# Varying an antibody Fv against a Vibrio DUF4144 protein

The target is a DUF4144 family protein from Vibrio, or possibly one domain of it. Its binding site spans a helix and the neighbouring strands and loops.

Target sequence: MMIQWPCILKLEGDSELLFLASEQDLVLELEALIWSASDRLIDSGGQSYVVRDSTGSYDYEVDGKRLSLEFVTQLIQEHEFSKAGVCITKIQFSSIPEAIQALALET

Starting Fv: VH: QVQLVQSGAEVKKPGASVKVSCKGSGYTSTAFYMHWVRQAPGQRLEWIGEIFPLSGKTKYNQKFKGRVTLTVDISASTAYMELSSLRSEDTAVYYCARDSDLLEIIIWGQGTLVTVSS VL: DVVMTQSPLSLPVTPGEPASISCRSSQSLVDSYGNILLNWYLQKPGQSPQLLIYGASRRASGVPDRFSGSGSGTDFTLKISRVEAEDVGVYYCMQLFETPYTFGQGTKVEIK

Binder residues carry H: for the heavy chain or L: for the light chain, while target residues have no prefix. Numbering is sequential along each chain. Nothing here is measured: structures and binding effects alike come from a prediction model.

At the start, the heavy chain faces the helix bearing Glu70, Phe71, Gln74 and Glu78, and the light chain covers Gln47 and the stretch from Val62 to Arg66. Each round alters the parent sequence, meaning the best design so far.

## Round 1: H:Ala31

The substitution is H: alanine 31 to asparagine; relative to the parent sequence, predicted binding improves. In CDR-H1, alanine rests against Phe71, Gln74 and Leu75, and its backbone hydrogen-bonds to Glu78. Asparagine keeps only the Phe71 and Gln74 packing but adds a hydrogen bond to the Phe71 backbone.

Its small amide appears to suit this spot, even though H:Thr30 loses its bonds to Glu78 and its backbone bond to Gln74. H:Asn31 is carried forward.

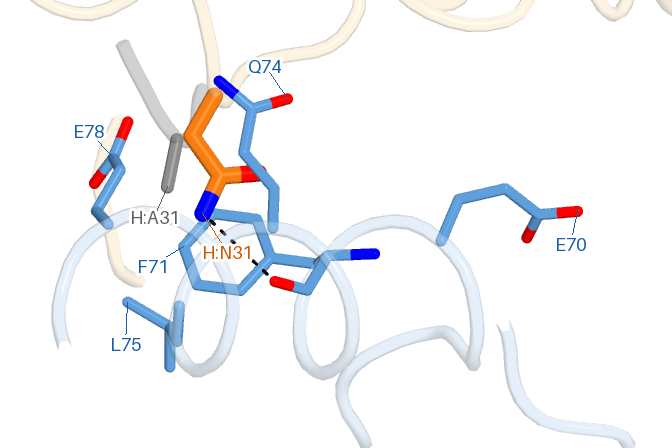
H: alanine 31 to asparagine beside Phe71, Gln74 and Glu78, with the old side chain gray, the new one orange and target residues blue. Dashes in these pictures mark polar contacts in a single prediction; only those that persist from model to model count as bonds in the text.

## Round 2: H:Asn31 and H:Phe52

Grafting H: asparagine 31 to lysine and H: phenylalanine 52 to asparagine onto the parent sequence greatly loosens its predicted grip. The parent's H:Phe52, in CDR-H2, lies across Glu70, Phe71 and Gln74, sharing the helix with H:Asn31. The variant cannot be placed reliably, so its contacts are unknown and neither substitution can be blamed alone. Both are dropped.

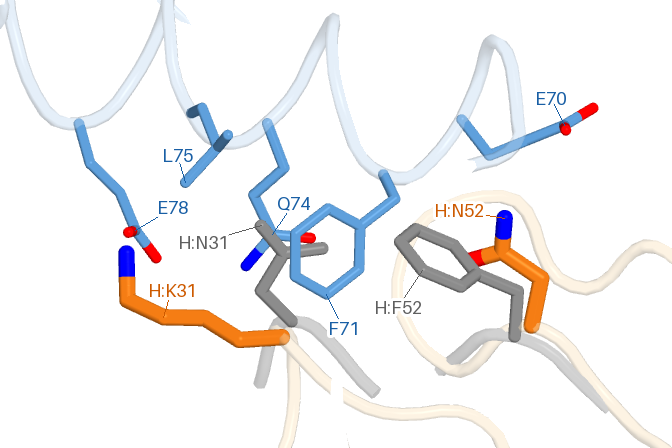
H: asparagine 31 to lysine and H: phenylalanine 52 to asparagine, overlaid on the parent pose near Phe71 and Gln74.

## Round 3: L:Tyr33

According to the prediction, the L: tyrosine 33 to leucine variant binds far worse than the parent sequence. This CDR-L1 tyrosine nestles against Met1, Gln47 and Arg66 and hydrogen-bonds to Gln4. Leucine has neither ring nor hydroxyl, which may explain why no dependable complex emerges. Tyrosine stays.

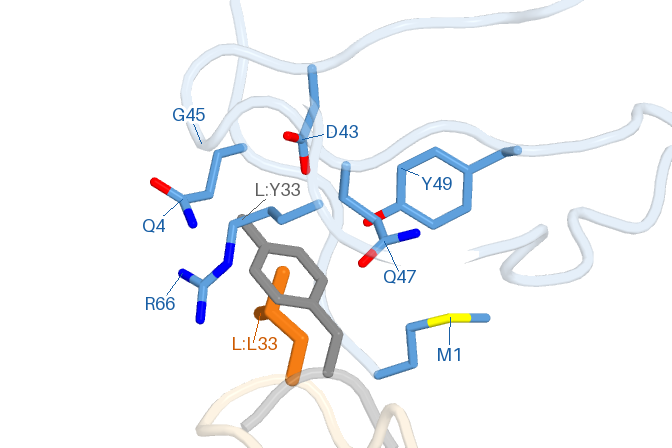
L: tyrosine 33 to leucine near Met1, Gln4, Gln47 and Arg66.

## Round 4: H:Lys57 and L:Arg58

This round pairs H: lysine 57 to leucine with L: arginine 58 to glutamine; computed binding deteriorates. Leucine still touches Glu70 but cannot form lysine's salt bridge with it. Arginine pairs with Glu61 and Asp63 and bonds to the Val62 backbone, whereas glutamine makes no lasting contact. Lost charge pairing is a plausible cause, though the two effects are not separated. Neither substitution is kept.

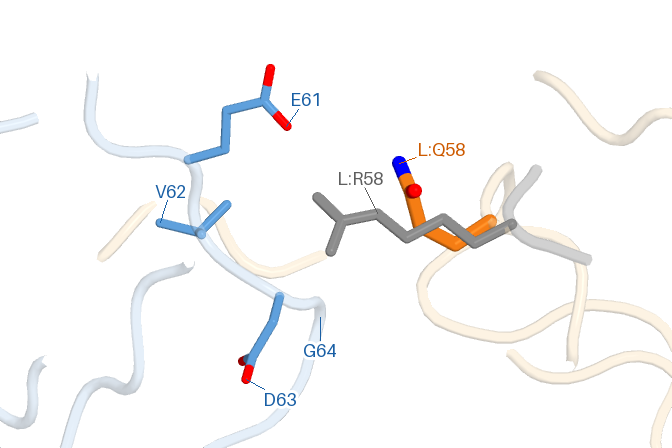
L: arginine 58 to glutamine beside Glu61, Val62 and Asp63.

## Round 5: H:Ser29

Introducing H: serine 29 to histidine loosens the modelled grip. Serine hydrogen-bonds to Glu78, which histidine only grazes, and H:Asn31 also loses its bond to the Phe71 backbone. The bulkier ring may shift CDR-H1 on the helix. Serine remains.

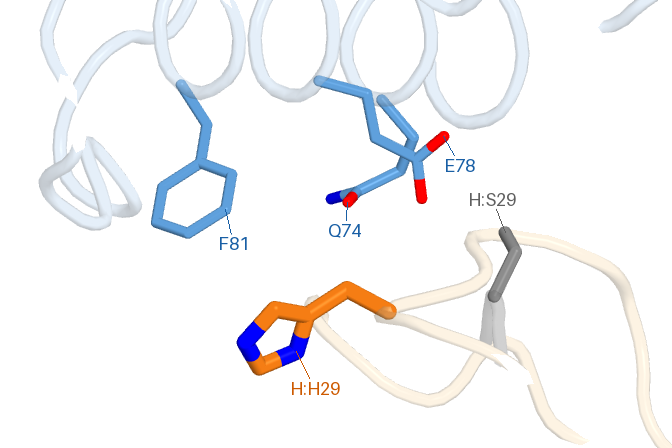
H: serine 29 to histidine near Gln74, Glu78 and Phe81.

## Round 6: H:Phe52 and H:Leu102

The variant with H: phenylalanine 52 to serine and H: leucine 102 to valine is predicted to bind far worse than the parent sequence. There, H:Phe52 covers the helix and H:Leu102, in CDR-H3, leans on Arg40 and Asp63. Shrinking both probably removes useful packing, but the variant's placement is too uncertain to show this. The parent stands.

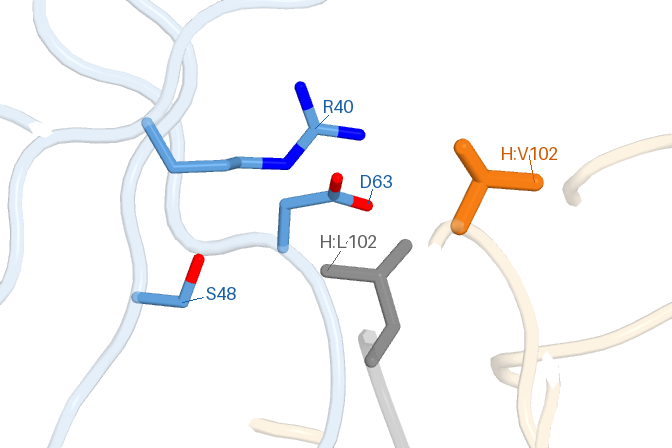
H: leucine 102 to valine, overlaid on the parent pose near Arg40, Ser48 and Asp63.

## Round 7: L:Arg58

With L: arginine 58 to lysine, predicted binding improves. Lysine preserves this CDR-L2 position's salt bridges to Glu61 and Asp63 and its bond to the Val62 backbone, while giving up packing against Asp63. Elsewhere, L:Tyr54 gains a hydrogen bond to Asp63, as does the L:Leu96 backbone to Lys65. A slimmer positive side chain may let these residues settle against the loop. L:Lys58 joins the parent sequence.

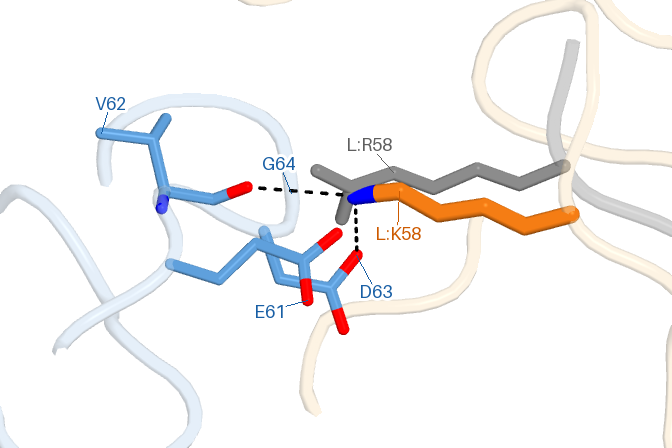
L: arginine 58 to lysine beside Glu61, Val62 and Asp63.

## Round 8: H:Asn31 and H:Phe52

Grafting on H: asparagine 31 to tyrosine and H: phenylalanine 52 to leucine sharply weakens the expected grip. Both parent residues press against Phe71 and Gln74, while the variant finds no convincing position. Crowding at the first site or loss of the flat ring at the second could be responsible. Both are discarded.

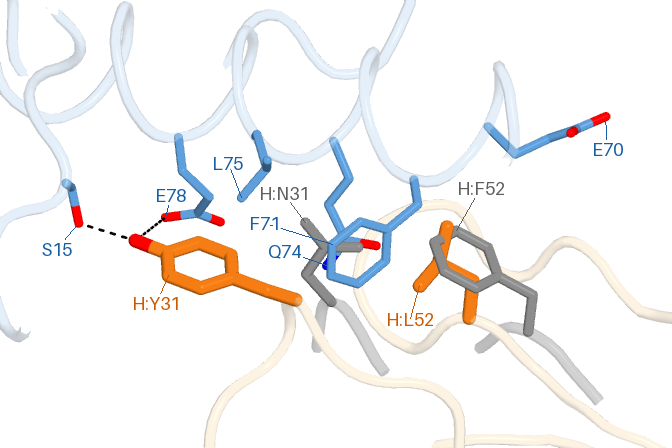
H: asparagine 31 to tyrosine and H: phenylalanine 52 to leucine near Glu70, Phe71 and Gln74.

## Round 9: H:Asn31

In the prediction, the H: asparagine 31 to arginine variant binds far worse than the parent sequence. Asparagine bonds to the Phe71 backbone, but arginine yields no trustworthy structure to inspect. Taken with the lysine and tyrosine variants, this lone substitution suggests there is little room for a large side chain. Asparagine stays.

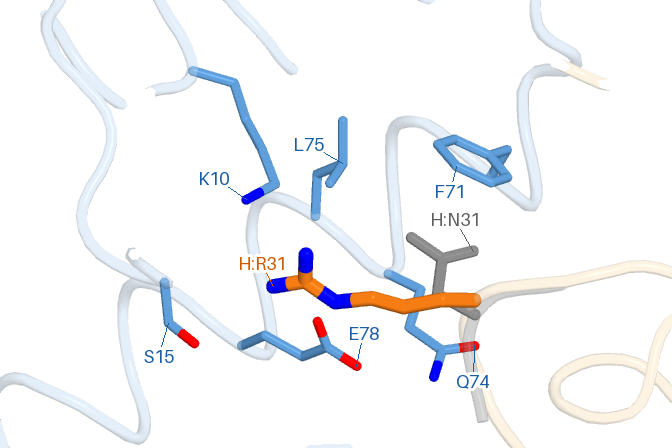
H: asparagine 31 to arginine, overlaid on the parent pose near Phe71, Gln74 and Leu75.

## Round 10: L:Tyr33

L: tyrosine 33 to leucine recurs, now alongside L:Lys58; computed binding deteriorates steeply. Tyrosine's packing and its bond to Gln4 again give way to an unresolved complex, so L:Lys58 evidently cannot compensate. The parent is unchanged.

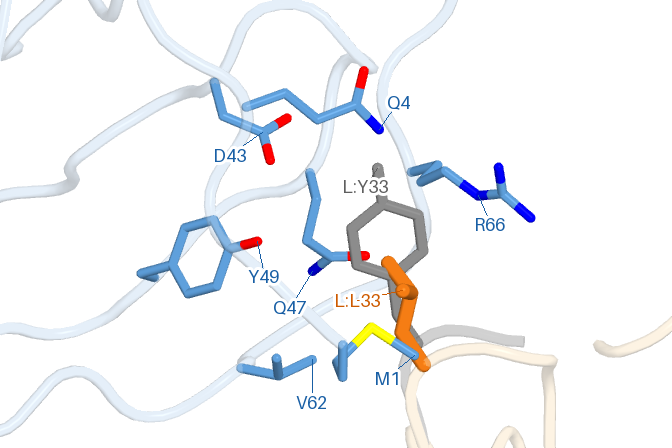
L: tyrosine 33 to leucine, overlaid on the parent pose near Gln4, Gln47 and Arg66.

## Round 11: L:Tyr33

Placing L: tyrosine 33 to threonine in the parent sequence loosens its predicted grip. Threonine forfeits the ring's packing and the Gln4 bond but hydrogen-bonds to Gln47. That polar foothold may be why it costs less than leucine. Tyrosine is retained.

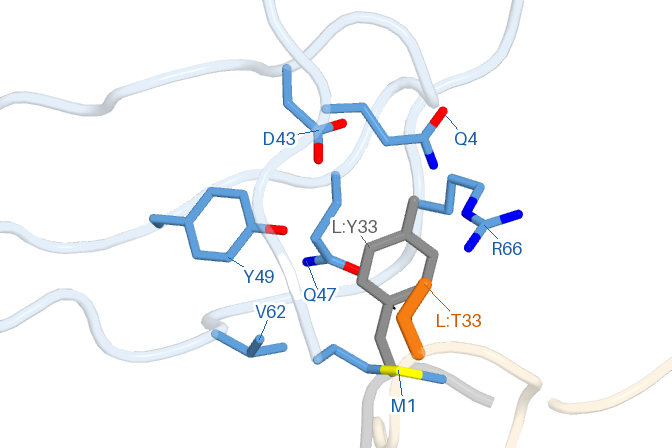
L: tyrosine 33 to threonine near Gln4, Gln47 and Arg66.

## Round 12: L:Ser32 and L:Tyr33

As modelled, the variant combining L: serine 32 to arginine and L: tyrosine 33 to leucine binds far worse than the parent sequence. Serine hydrogen-bonds to Arg66, where another arginine might be repelled, but no reliable arrangement is available to check. Leucine alone already causes a large predicted loss, so arginine's share is unknown. Neither is kept.

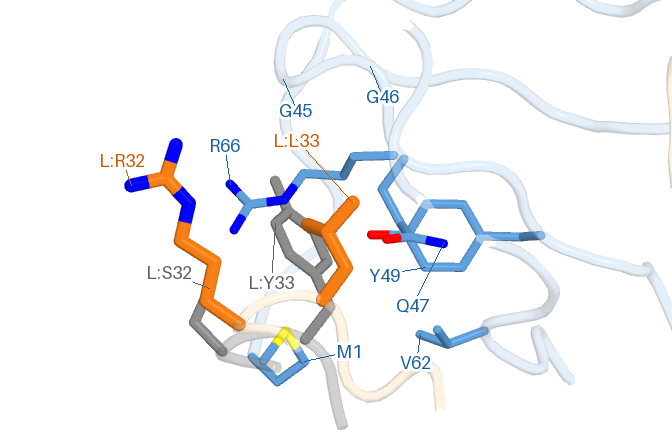
L: serine 32 to arginine and L: tyrosine 33 to leucine, overlaid on the parent pose near Gln47 and Arg66.

## Round 13: H:Lys57

The substitution is H: lysine 57 to serine; predicted binding improves. Lysine lies against Glu70 in a salt bridge, while serine hardly reaches it. However, H:Tyr33 and H:Ser55 now hydrogen-bond to Glu70, and the tyrosine also packs against it. The shorter side chain seems to free the glutamate for other partners, a reminder that a salt bridge can be dispensable. H:Ser57 is carried forward.

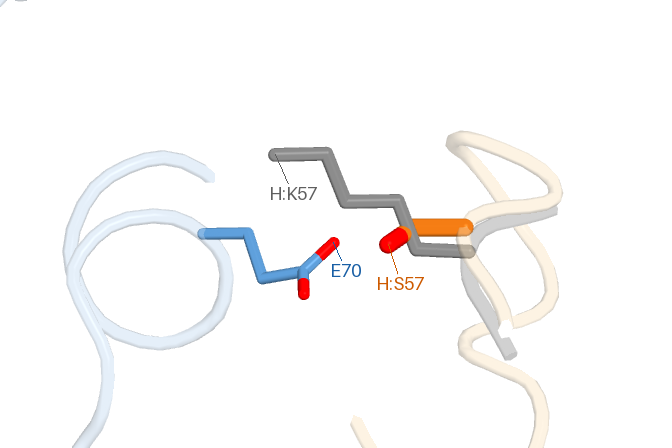
H: lysine 57 to serine beside Glu70.

## Round 14: H:Asp101 and H:Glu104

Grafting on H: aspartate 101 to asparagine and H: glutamate 104 to arginine greatly loosens the computed grip. The aspartate only brushes Leu67 and Phe71, and the glutamate Gly64 and Lys65. These faint contacts do not explain the loss, and the variant has no credible placement. Making CDR-H3 more positive near Arg40 and Lys65 is one possible cause. Both acidic residues remain.

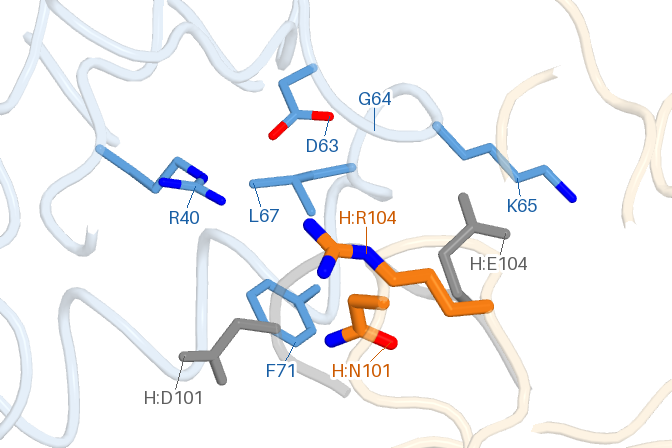
H: aspartate 101 to asparagine and H: glutamate 104 to arginine, overlaid on the parent pose near Arg40, Lys65 and Leu67.

## Round 15: H:Leu102 and L:Leu96

According to the prediction, the variant with H: leucine 102 to phenylalanine and L: leucine 96 to isoleucine binds better than the parent sequence. H:Leu102 contacts Arg40, Asp63 and Gly64 and bonds backbone to backbone with Lys65. Phenylalanine instead lies against Arg40, Ile42, Leu67 and Phe71, taking over the Leu67 and Phe71 contacts from H:Leu103.

L:Ile96 keeps its predecessor's backbone bond to Lys65, and the salt bridge from L:Lys58 to Glu61, absent in the parent's model, returns. An aromatic ring plausibly suits this largely hydrophobic patch, but neither substitution is tested alone. Both are kept.

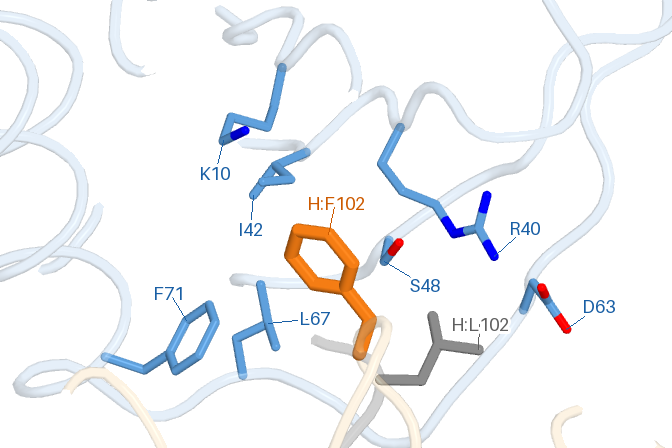
H: leucine 102 to phenylalanine among Arg40, Ile42, Leu67 and Phe71.

## The resulting design

The round 15 variant ranks highest, with predicted binding far better than at the start. It carries H:Asn31, H:Ser57, H:Phe102, L:Lys58 and L:Ile96.

Final Fv: VH: QVQLVQSGAEVKKPGASVKVSCKGSGYTSTNFYMHWVRQAPGQRLEWIGEIFPLSGSTKYNQKFKGRVTLTVDISASTAYMELSSLRSEDTAVYYCARDSDFLEIIIWGQGTLVTVSS VL: DVVMTQSPLSLPVTPGEPASISCRSSQSLVDSYGNILLNWYLQKPGQSPQLLIYGASKRASGVPDRFSGSGSGTDFTLKISRVEAEDVGVYYCMQIFETPYTFGQGTKVEIK

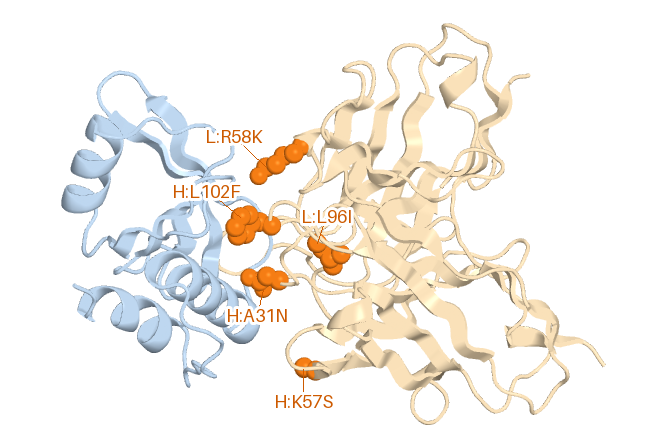
The final complex, with the target pale blue, the binder pale orange and side chains that differ from the start as orange spheres.

## What this target wants from a binder

Along the helix, the predictions favor compact polar side chains: H:Ser29 for Glu78, H:Asn31 for the Phe71 backbone, and H:Ser57, which appears to leave Glu70 to H:Tyr33 and H:Ser55. The favored design also flanks Phe71 with aromatic rings, H:Phe52 and H:Phe102, though the evidence for each comes from paired substitutions.

On the light chain, the predictions favor L:Tyr33, which combines broad packing with hydrogen bonding, and a positive charge facing Glu61 and Asp63, where L:Lys58 outranks arginine.

They argue against bulky replacements for H:Ser29 or H:Asn31 and against leucine or threonine in place of L:Tyr33. More tentatively, they discourage shrinking H:Phe52, removing the charge at L:Lys58, or making CDR-H3 more positive.